The target is a YlxP-like protein from Clostridiaceae.

Target sequence: MIVGTAIIRLRLFTPHTLKEKRQIIKSLISKIGKYNVSIAEIGENDKWQLSEIGIAAVSNDKKTIDAIFNSIFEQIDEDERVEIIDIVKEML

Starting nanobody (VHH), numbered sequentially along the chain: QLQLVESGGGLVQAGGSLRLSCTASGSASSMGWFRQGPGKEREFVAVIKYYKGSTYYVDSVKGRFTISRDNAKNTLYLQMNSLKSEDTAVYYCAAFIDSPDGDSYWGKGTRVTVSS

Predicted starting complex, target first:
Amino acid sequence: MIVGTAIIRLRLFTPHTLKEKRQIIKSLISKIGKYNVSIAEIGENDKWQLSEIGIAAVSNDKKTIDAIFNSIFEQIDEDERVEIIDIVKEML
Amino acid sequence: QLQLVESGGGLVQAGGSLRLSCTASGSASSMGWFRQGPGKEREFVAVIKYYKGSTYYVDSVKGRFTISRDNAKNTLYLQMNSLKSEDTAVYYCAAFIDSPDGDSYWGKGTRVTVSS
């Protein structure tokens, strides 16, 4: 059993308030819900221009986890409202 | 510490064009343009992301404005075509770097006035 995790650090360009930021993050998490991962905002909750999102997946195959994570990273990068500024991955 | 200097603002007739420039004192991860109209809050206009160089625009300027960047000169550009009176604002260059506090750096702005 392999457990993969990633912490994705995001910058948000468009919100002016925490309420607007939370709407963007909620929308983004919802779009990622089609992937077989657990996902949540895990940091920077008090800043409107930043977010940290955690994801986790379990598999027998490291390549399966990497493929899922790479698809998520590409989907986030396509979103005009945000940019990825750091990714920290770990296989447990 | 990053310093940003905008130029190219001015008075222009509706339907006209302007090209804004912003020179940075060093490298940034991504750069963008924001604007603040009279009595309004600062709003996003356009950005060039560092990863893959993807560009994004606010809907009101899509098809009229083009953002570009010369990394060798640390210079950001905004080509503004088909200008409208609602584009009247102070335009700010912004640079974003990866730092613990999510630091951003801003120029003093350049004024664009679009007359009818």

All structures and outcomes here come from computation rather than measurement.

## Mutant 1

S30Y+K49R+Y56N replaced three hydrogen-bonding binder residues: S30 engaged target E83, K49 the backbone of target D77, D79 and V82, and Y56 the backbone of target D77. Predicted affinity decreased relative to the parent, the best design so far. No reliable pose emerged, leaving the cause open, and the parent was kept.

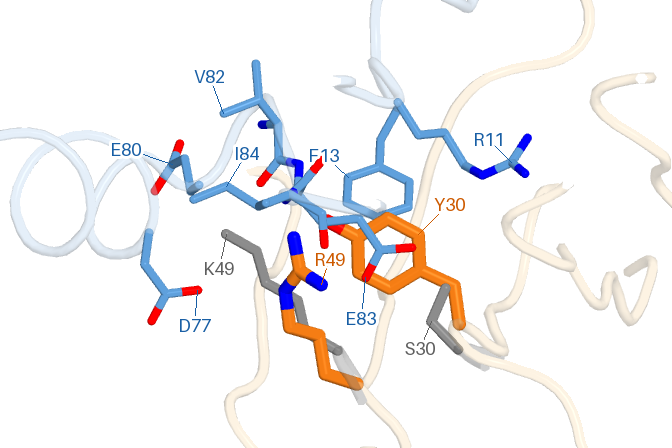
K49R and S30Y on the parent's pose near target D77, V82 and E83, with old side chains gray, new ones orange and target residues blue. In every panel, a dashed line is a polar contact in that particular model; the text follows the consensus of the predictions, so the two can differ.

## Mutant 2

F96I+D101L+G102N altered the binder's CDR3 loop, where F96 lay against target R11 and F13, D101 paired with target K47, and the G102 backbone bonded to target R11. The predicted outcome for binding was a decline. The mutant could not be placed confidently; losing the aromatic ring or the salt bridge may have mattered.

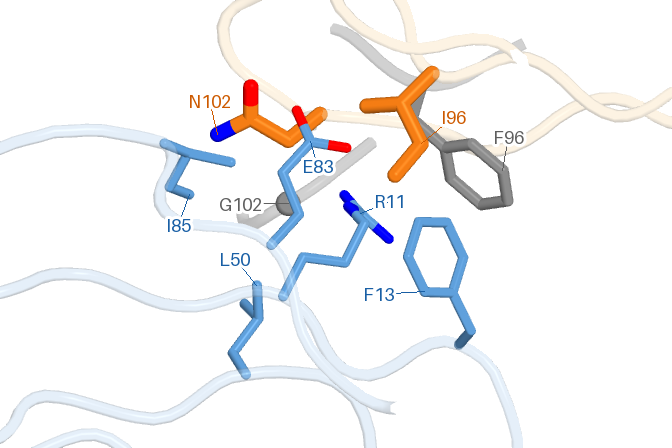
G102N and F96I near target R11, F13 and I85.

## Mutant 3

K49R+I97T+D103K changed the binder lysine that held the target backbone, along with I97, whose backbone bonded to target R11, and D103, which grazed that arginine. Relative to the parent, the mutant was predicted to be a far better binder, and it became the new parent.

The pose shifted. Binder R49 bonded to the backbone of target D77 and D79 while packing against target F13 and E80. The backbones of binder T97 and K103 bonded to target R11, and binder Y51 and K52 gained a hydrogen bond and a salt bridge to target E78. Binder Y56, D101 and G102 lost their polar contacts. Arginine's broad, flat tip can pack and donate hydrogen bonds at once, which may have helped, although K49R had not been enough in mutant 1.

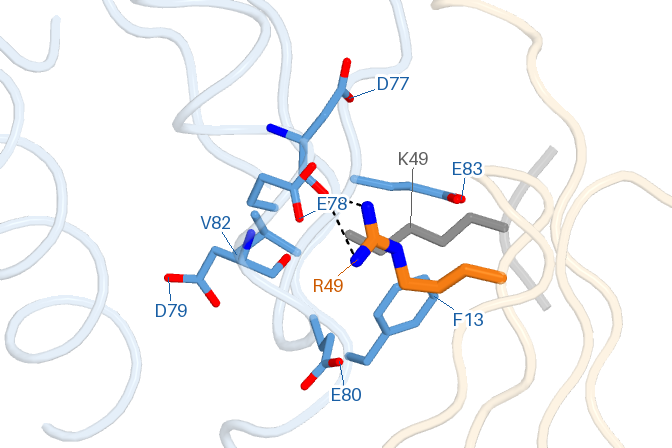
K49R near target F13, D77, D79 and E80.

## Mutant 4

Y50W+G102R+K103N replaced binder Y50, which brushed target E83, G102, which lay loosely by target R11, L50 and I85, and K103, backbone-bonded to target R11. Predicted affinity fell sharply relative to the parent. No dependable pose was found, but an arginine in place of glycine could have crowded or repelled target R11.

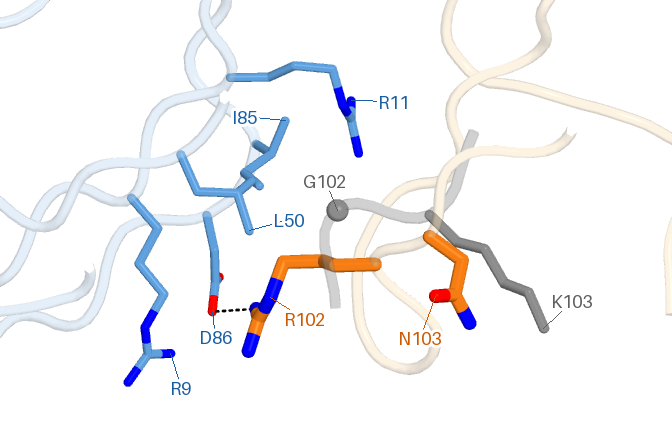
G102R and K103N near target R9, R11 and I85.

## Mutant 5

Before K52R+D98T+S104D, binder K52 formed a salt bridge with target E78, D98 skimmed target I85, and S104 had no stable partner. The computed outcome for binding was a large decline.

Binder R52 and R49 both paired with target D77, and D104 with target R11. However, binder Y51 lost its contacts with target D77 and E78, and T97 its backbone bond to target R11. The new salt bridges apparently did not repay those losses.

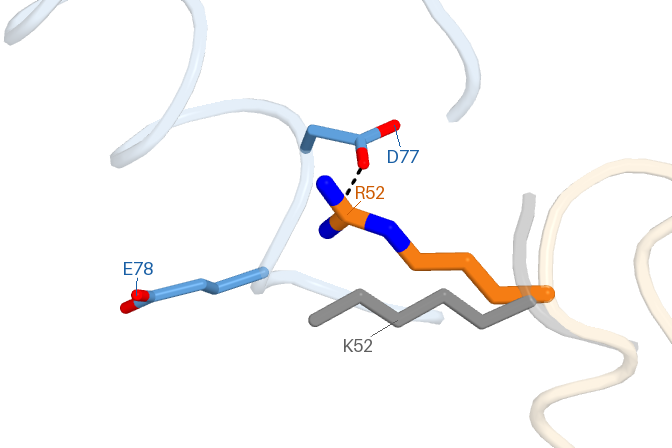
K52R near target D77 and E78.

## Mutant 6

S29D+S99G+S104D replaced three binder serines: S99 lightly touched target I85, while the others made no lasting contact. The substitutions gave a better predicted binder than the parent, and all were carried forward.

Binder G99 formed a backbone-to-backbone hydrogen bond with target I85, perhaps because glycine allows conformations that serine resists. Binder D104 and D98 both paired with target R11, although D98 also sat close to the acidic target E83. Binder D29 found no partner, S30 left target F13, and K103 lost its bond to target R11. The new backbone bond and salt bridges plausibly shared the credit.

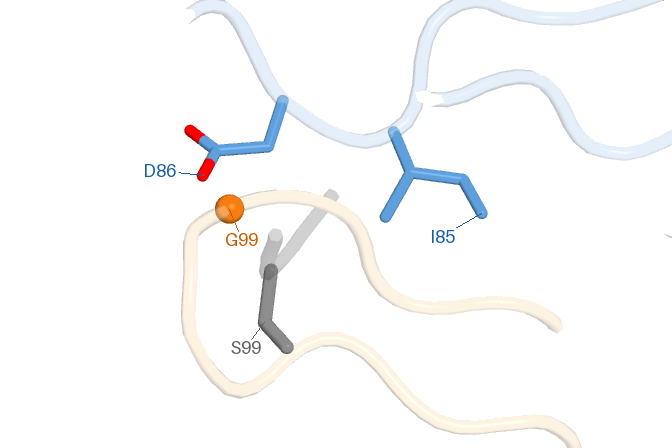
S99G near target I85 and D86, with the old binder laid onto the new pose.

## Mutant 7

Y56R+F96Q+D98P removed two binder rings, Y56 on target T14, E80 and R81 and F96 on target R11 and F13, plus the D98 salt bridge to target R11. Modelled affinity dropped far below the parent's. The pose was uncertain, so lost aromatic packing and proline's constraint on the loop remained only possible causes.

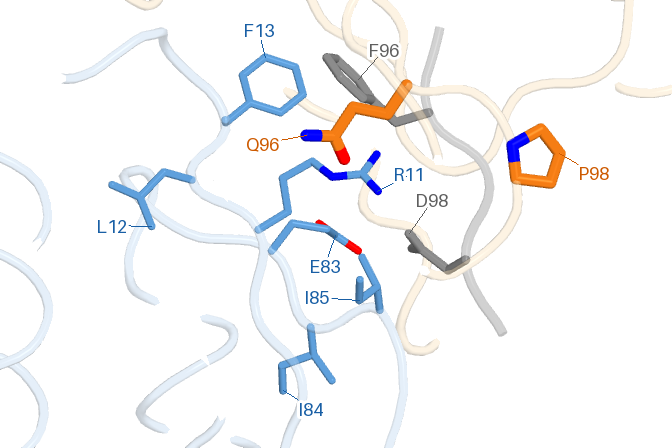
F96Q and D98P near target R11, F13 and E83.

## Mutant 8

V47S+Y50F+P100G changed binder V47, resting on target F13, Y50, bonded to target D77 and packed against target E83, and P100, resting on target D86. The predicted outcome was a steep decline in binding, with no trustworthy pose. Each substitution removed something potentially useful: a hydrophobic surface, a hydroxyl or loop rigidity.

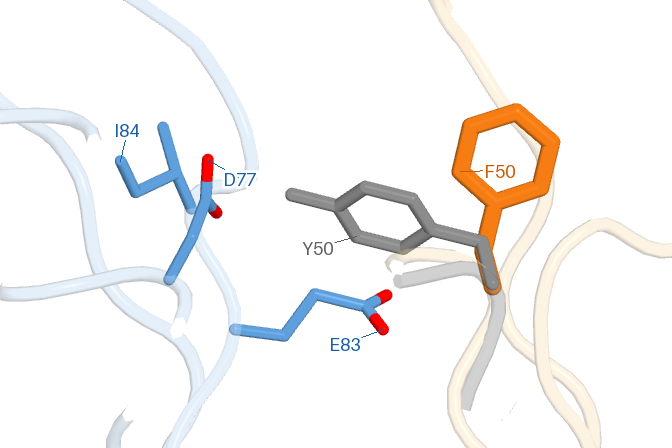
Y50F on the parent's pose near target D77, E83 and I84.

## Mutant 9

V47E+R49G+D104G affected binder V47 and R49, both against target F13, and D104, paired with target R11. Relative to the parent, this made a far poorer binder in the prediction. No clear pose resulted. Glycine could supply neither the salt bridge nor the arginine's bonds to the target backbone, and glutamate probably suited the phenyl ring poorly.

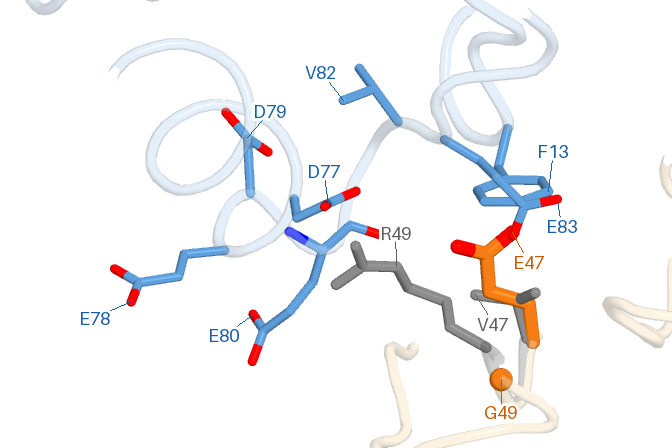
R49G and V47E on the parent's pose near target F13, D77 and D79.

## Mutant 10

Y50R+T55S+F96W replaced binder Y50, contacting target D77 and E83, T55, just reaching target E80, and F96, against target R11 and F13. Predicted affinity decreased greatly relative to the parent.

Binder W96 kept that packing and added a hydrogen bond to target Q49, while the R50 and Y51 backbones bonded to target E83. Yet binder S30 lost target E83, and R49 traded its bonds to the backbone of target D77 and D79 for one to target E80. Disturbing this network may have outweighed the gains.

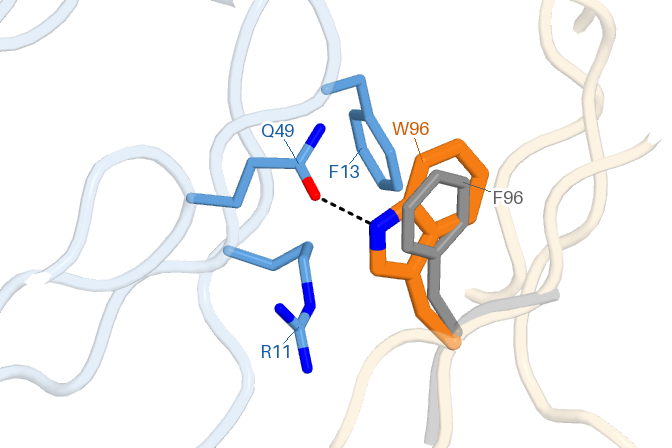
F96W near target R11, F13 and Q49, with the old binder laid onto the new pose.

## Mutant 11

T97E changed a single binder residue, whose backbone bonded to target R11. The expected outcome for binding was a decline. Binder E97 only grazed target R11 and I85, and Y50 stopped packing against target E83. Isoleucine and threonine had both supported the backbone bond, so a beta-branched side chain may help position the main chain here.

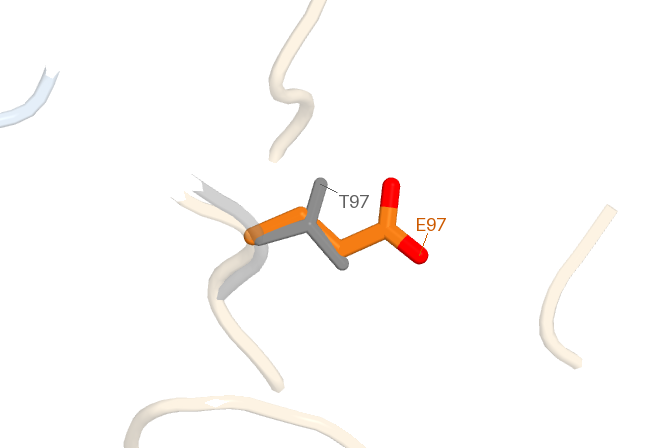
T97E, with no target residue close enough to be drawn.

## Mutant 12

Before T55R+G102D+D104E, binder T55 brushed target E80, G102 brushed target R11 and I85, and D104 paired with target R11. The mutant was modelled as a poorer binder than the parent.

Binder D102 gained salt bridges to target R9 and R11, but E104 hardly engaged target R11, and T97 lost its bond to it. Binder R55 stayed peripheral. The placement of an acid near this target arginine seemed to matter more than the amount of negative charge.

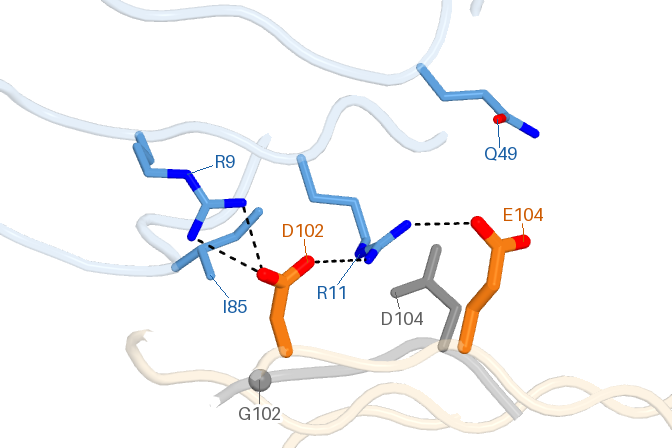
G102D and D104E near target R9, R11, Q49 and I85.

## Mutant 13

F96T alone removed the binder ring lying against target R11 and F13. Computed affinity fell far below the parent's, and no convincing pose remained. Threonine was probably too small and polar to replace a phenyl ring, whose flat surface suits both arginine and another aromatic.

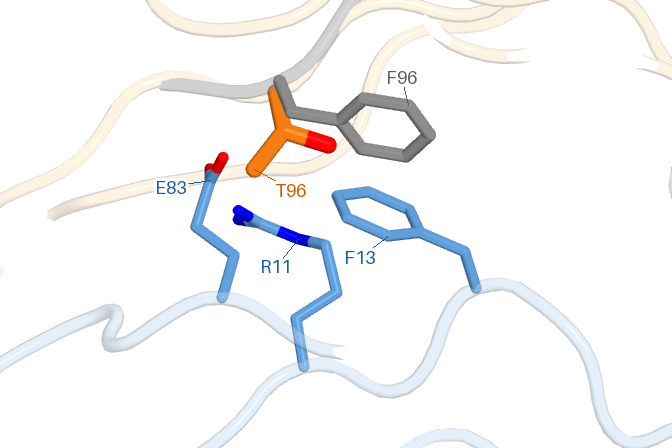
F96T on the parent's pose near target R11, F13 and E83.

## Mutant 14

D98T replaced the binder aspartate that paired with target R11 and packed against target E83 and I85. The predicted outcome for binding was an improvement, and this mutant became the parent.

Binder T98 still packed against target I85, Y50 gained a bond to the backbone of target I84, and the K103 backbone regained target R11. Relieving repulsion from target E83 was probably worth the lost salt bridge, especially with binder D104 still supplying one. The same substitution had appeared in mutant 5, whose decline may therefore have reflected its other changes or its different parent.

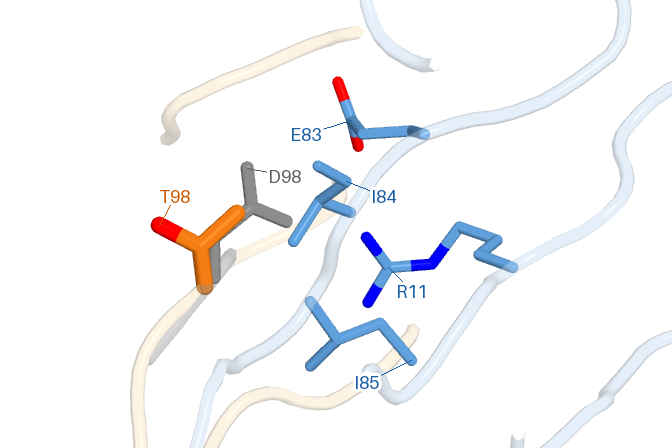
D98T near target R11, E83, I84 and I85.

## Mutant 15

R49K+T98D+K103D restored three starting residues, replacing binder R49, which held target F13, E80 and nearby backbone, T98 on target I85, and K103 at target R11. Relative to the parent, the result was a much poorer predicted binder. It had no reliable pose, though lost arginine packing and renewed repulsion from target E83 would fit.

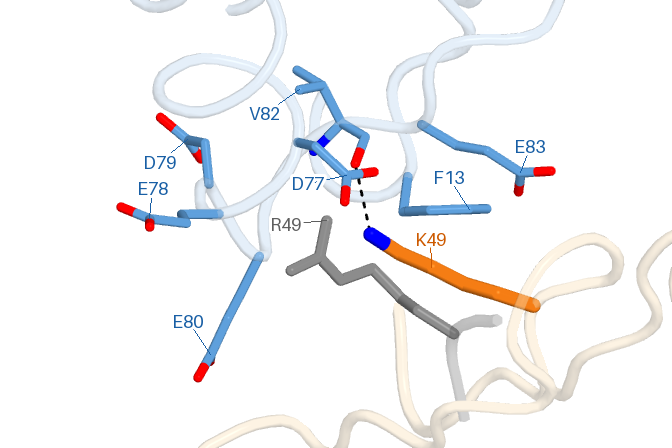
R49K near target F13, D77, D79 and E80.

## Mutant 16

F96S+P100A+G102P changed binder F96, against target R11 and F13, P100, contacting target R9 and D86, and G102, loosely beside target R9, R11 and I85. Predicted affinity decreased steeply relative to the parent, and the pose was unresolved. Given mutant 13, losing the ring could have sufficed, though relocating a proline may also have distorted the loop.

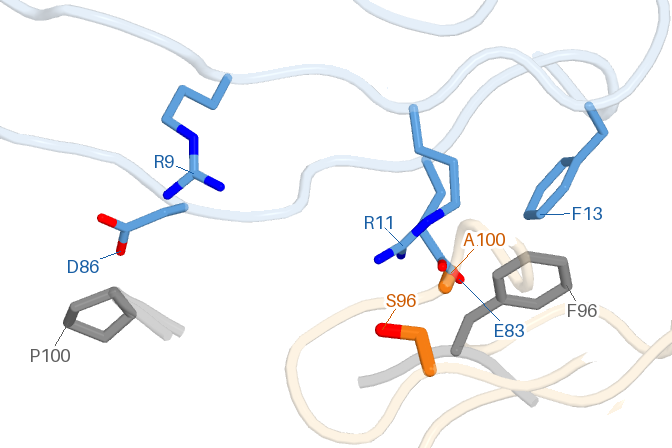
P100A and F96S on the parent's pose near target R9, R11, F13 and D86.

## Mutant 17

S30G+T97I+T98Y replaced binder S30, bonded to target E83, T97, backbone-bonded to target R11, and T98, against target I85. The modelled outcome for binding was a large decline, without a credible pose. Isoleucine had been accommodated at binder position 97 in the starting design, so the lost serine hydroxyl or the bulky tyrosine seemed likelier causes.

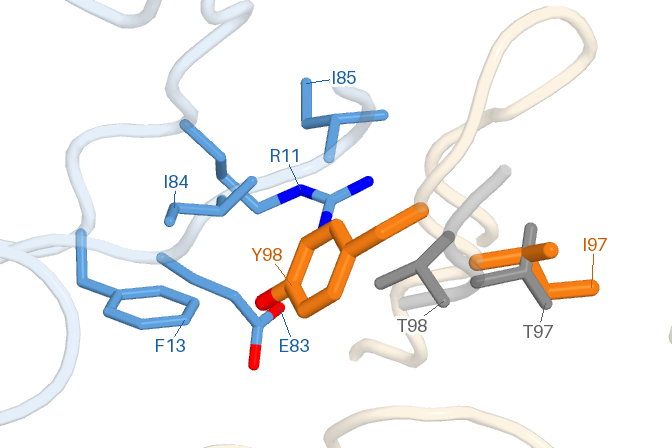
T98Y and T97I on the parent's pose near target R11, E83 and I85.

## Mutant 18

R49K+F96Y+D104S altered binder R49, on target F13, E80 and nearby backbone, F96, on target R11 and F13, and D104, paired with target R11. The mutant was predicted to bind far more poorly than the parent.

Binder K49 kept the backbone bonds but packed against target E83 instead of F13 and E80. Binder Y96 preserved the ring's contacts, S104 scarcely reached target R11, and Y50 and Y51 lost contacts. The missing salt bridge and reduced packing probably contributed, but their effects could not be separated.

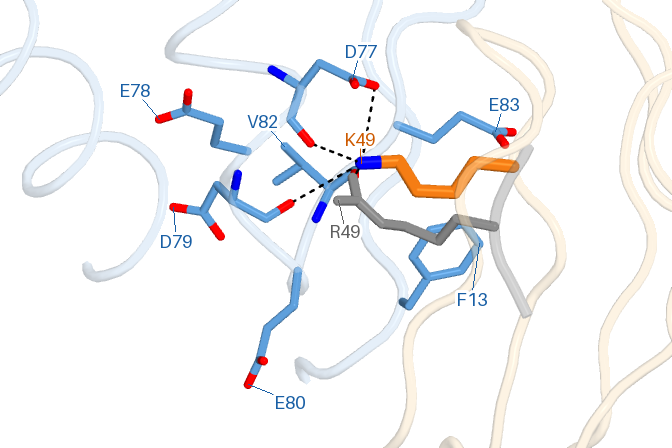
R49K near target F13, E80, V82 and E83.

## What the predictions favored

The best design was mutant 14, predicted to bind far better than the start, with a confidently modelled interface. It carried S29D+K49R+I97T+D98T+S99G+D103K+S104D.

Final sequence: QLQLVESGGGLVQAGGSLRLSCTASGSADSMGWFRQGPGKEREFVAVIRYYKGSTYYVDSVKGRFTISRDNAKNTLYLQMNSLKSEDTAVYYCAAFTTGPDGKDYWGKGTRVTVSS

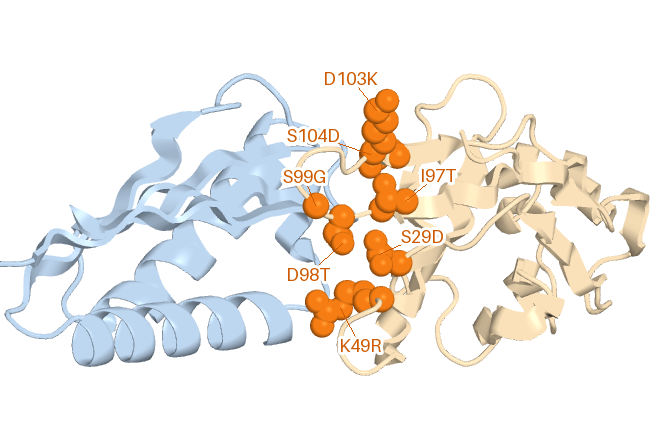
The final complex, with the target pale blue, the binder pale orange and side chains that differ from the start as orange spheres.

The predictions favored covering target F13 with binder F44, V47, R49 and F96. The clearest case was phenylalanine at 96, which also lay against target R11: every mutant replacing it fared worse, though only F96T isolated the position. Arginine appeared preferable at binder 49, where it also bonded to the backbone of target D77, D79 and V82.

Along the target's strands, the favored binder had a beta-branched residue at 97, a small neutral threonine at 98, glycine at 99 bonding to the backbone of target I85, proline at 100 against target D86, and aspartate at 104 for target R11. Binder S30 and Y50 at target E83, Y51 and K52 at target E78, and Y56 over target T14, E80 and R81 completed the interface. Most of these preferences rested on combined substitutions.

The predictions argued against an acid at binder 97 or 98, a small polar residue at 96, and extra salt bridges gained at the expense of existing backbone hydrogen bonds and packing.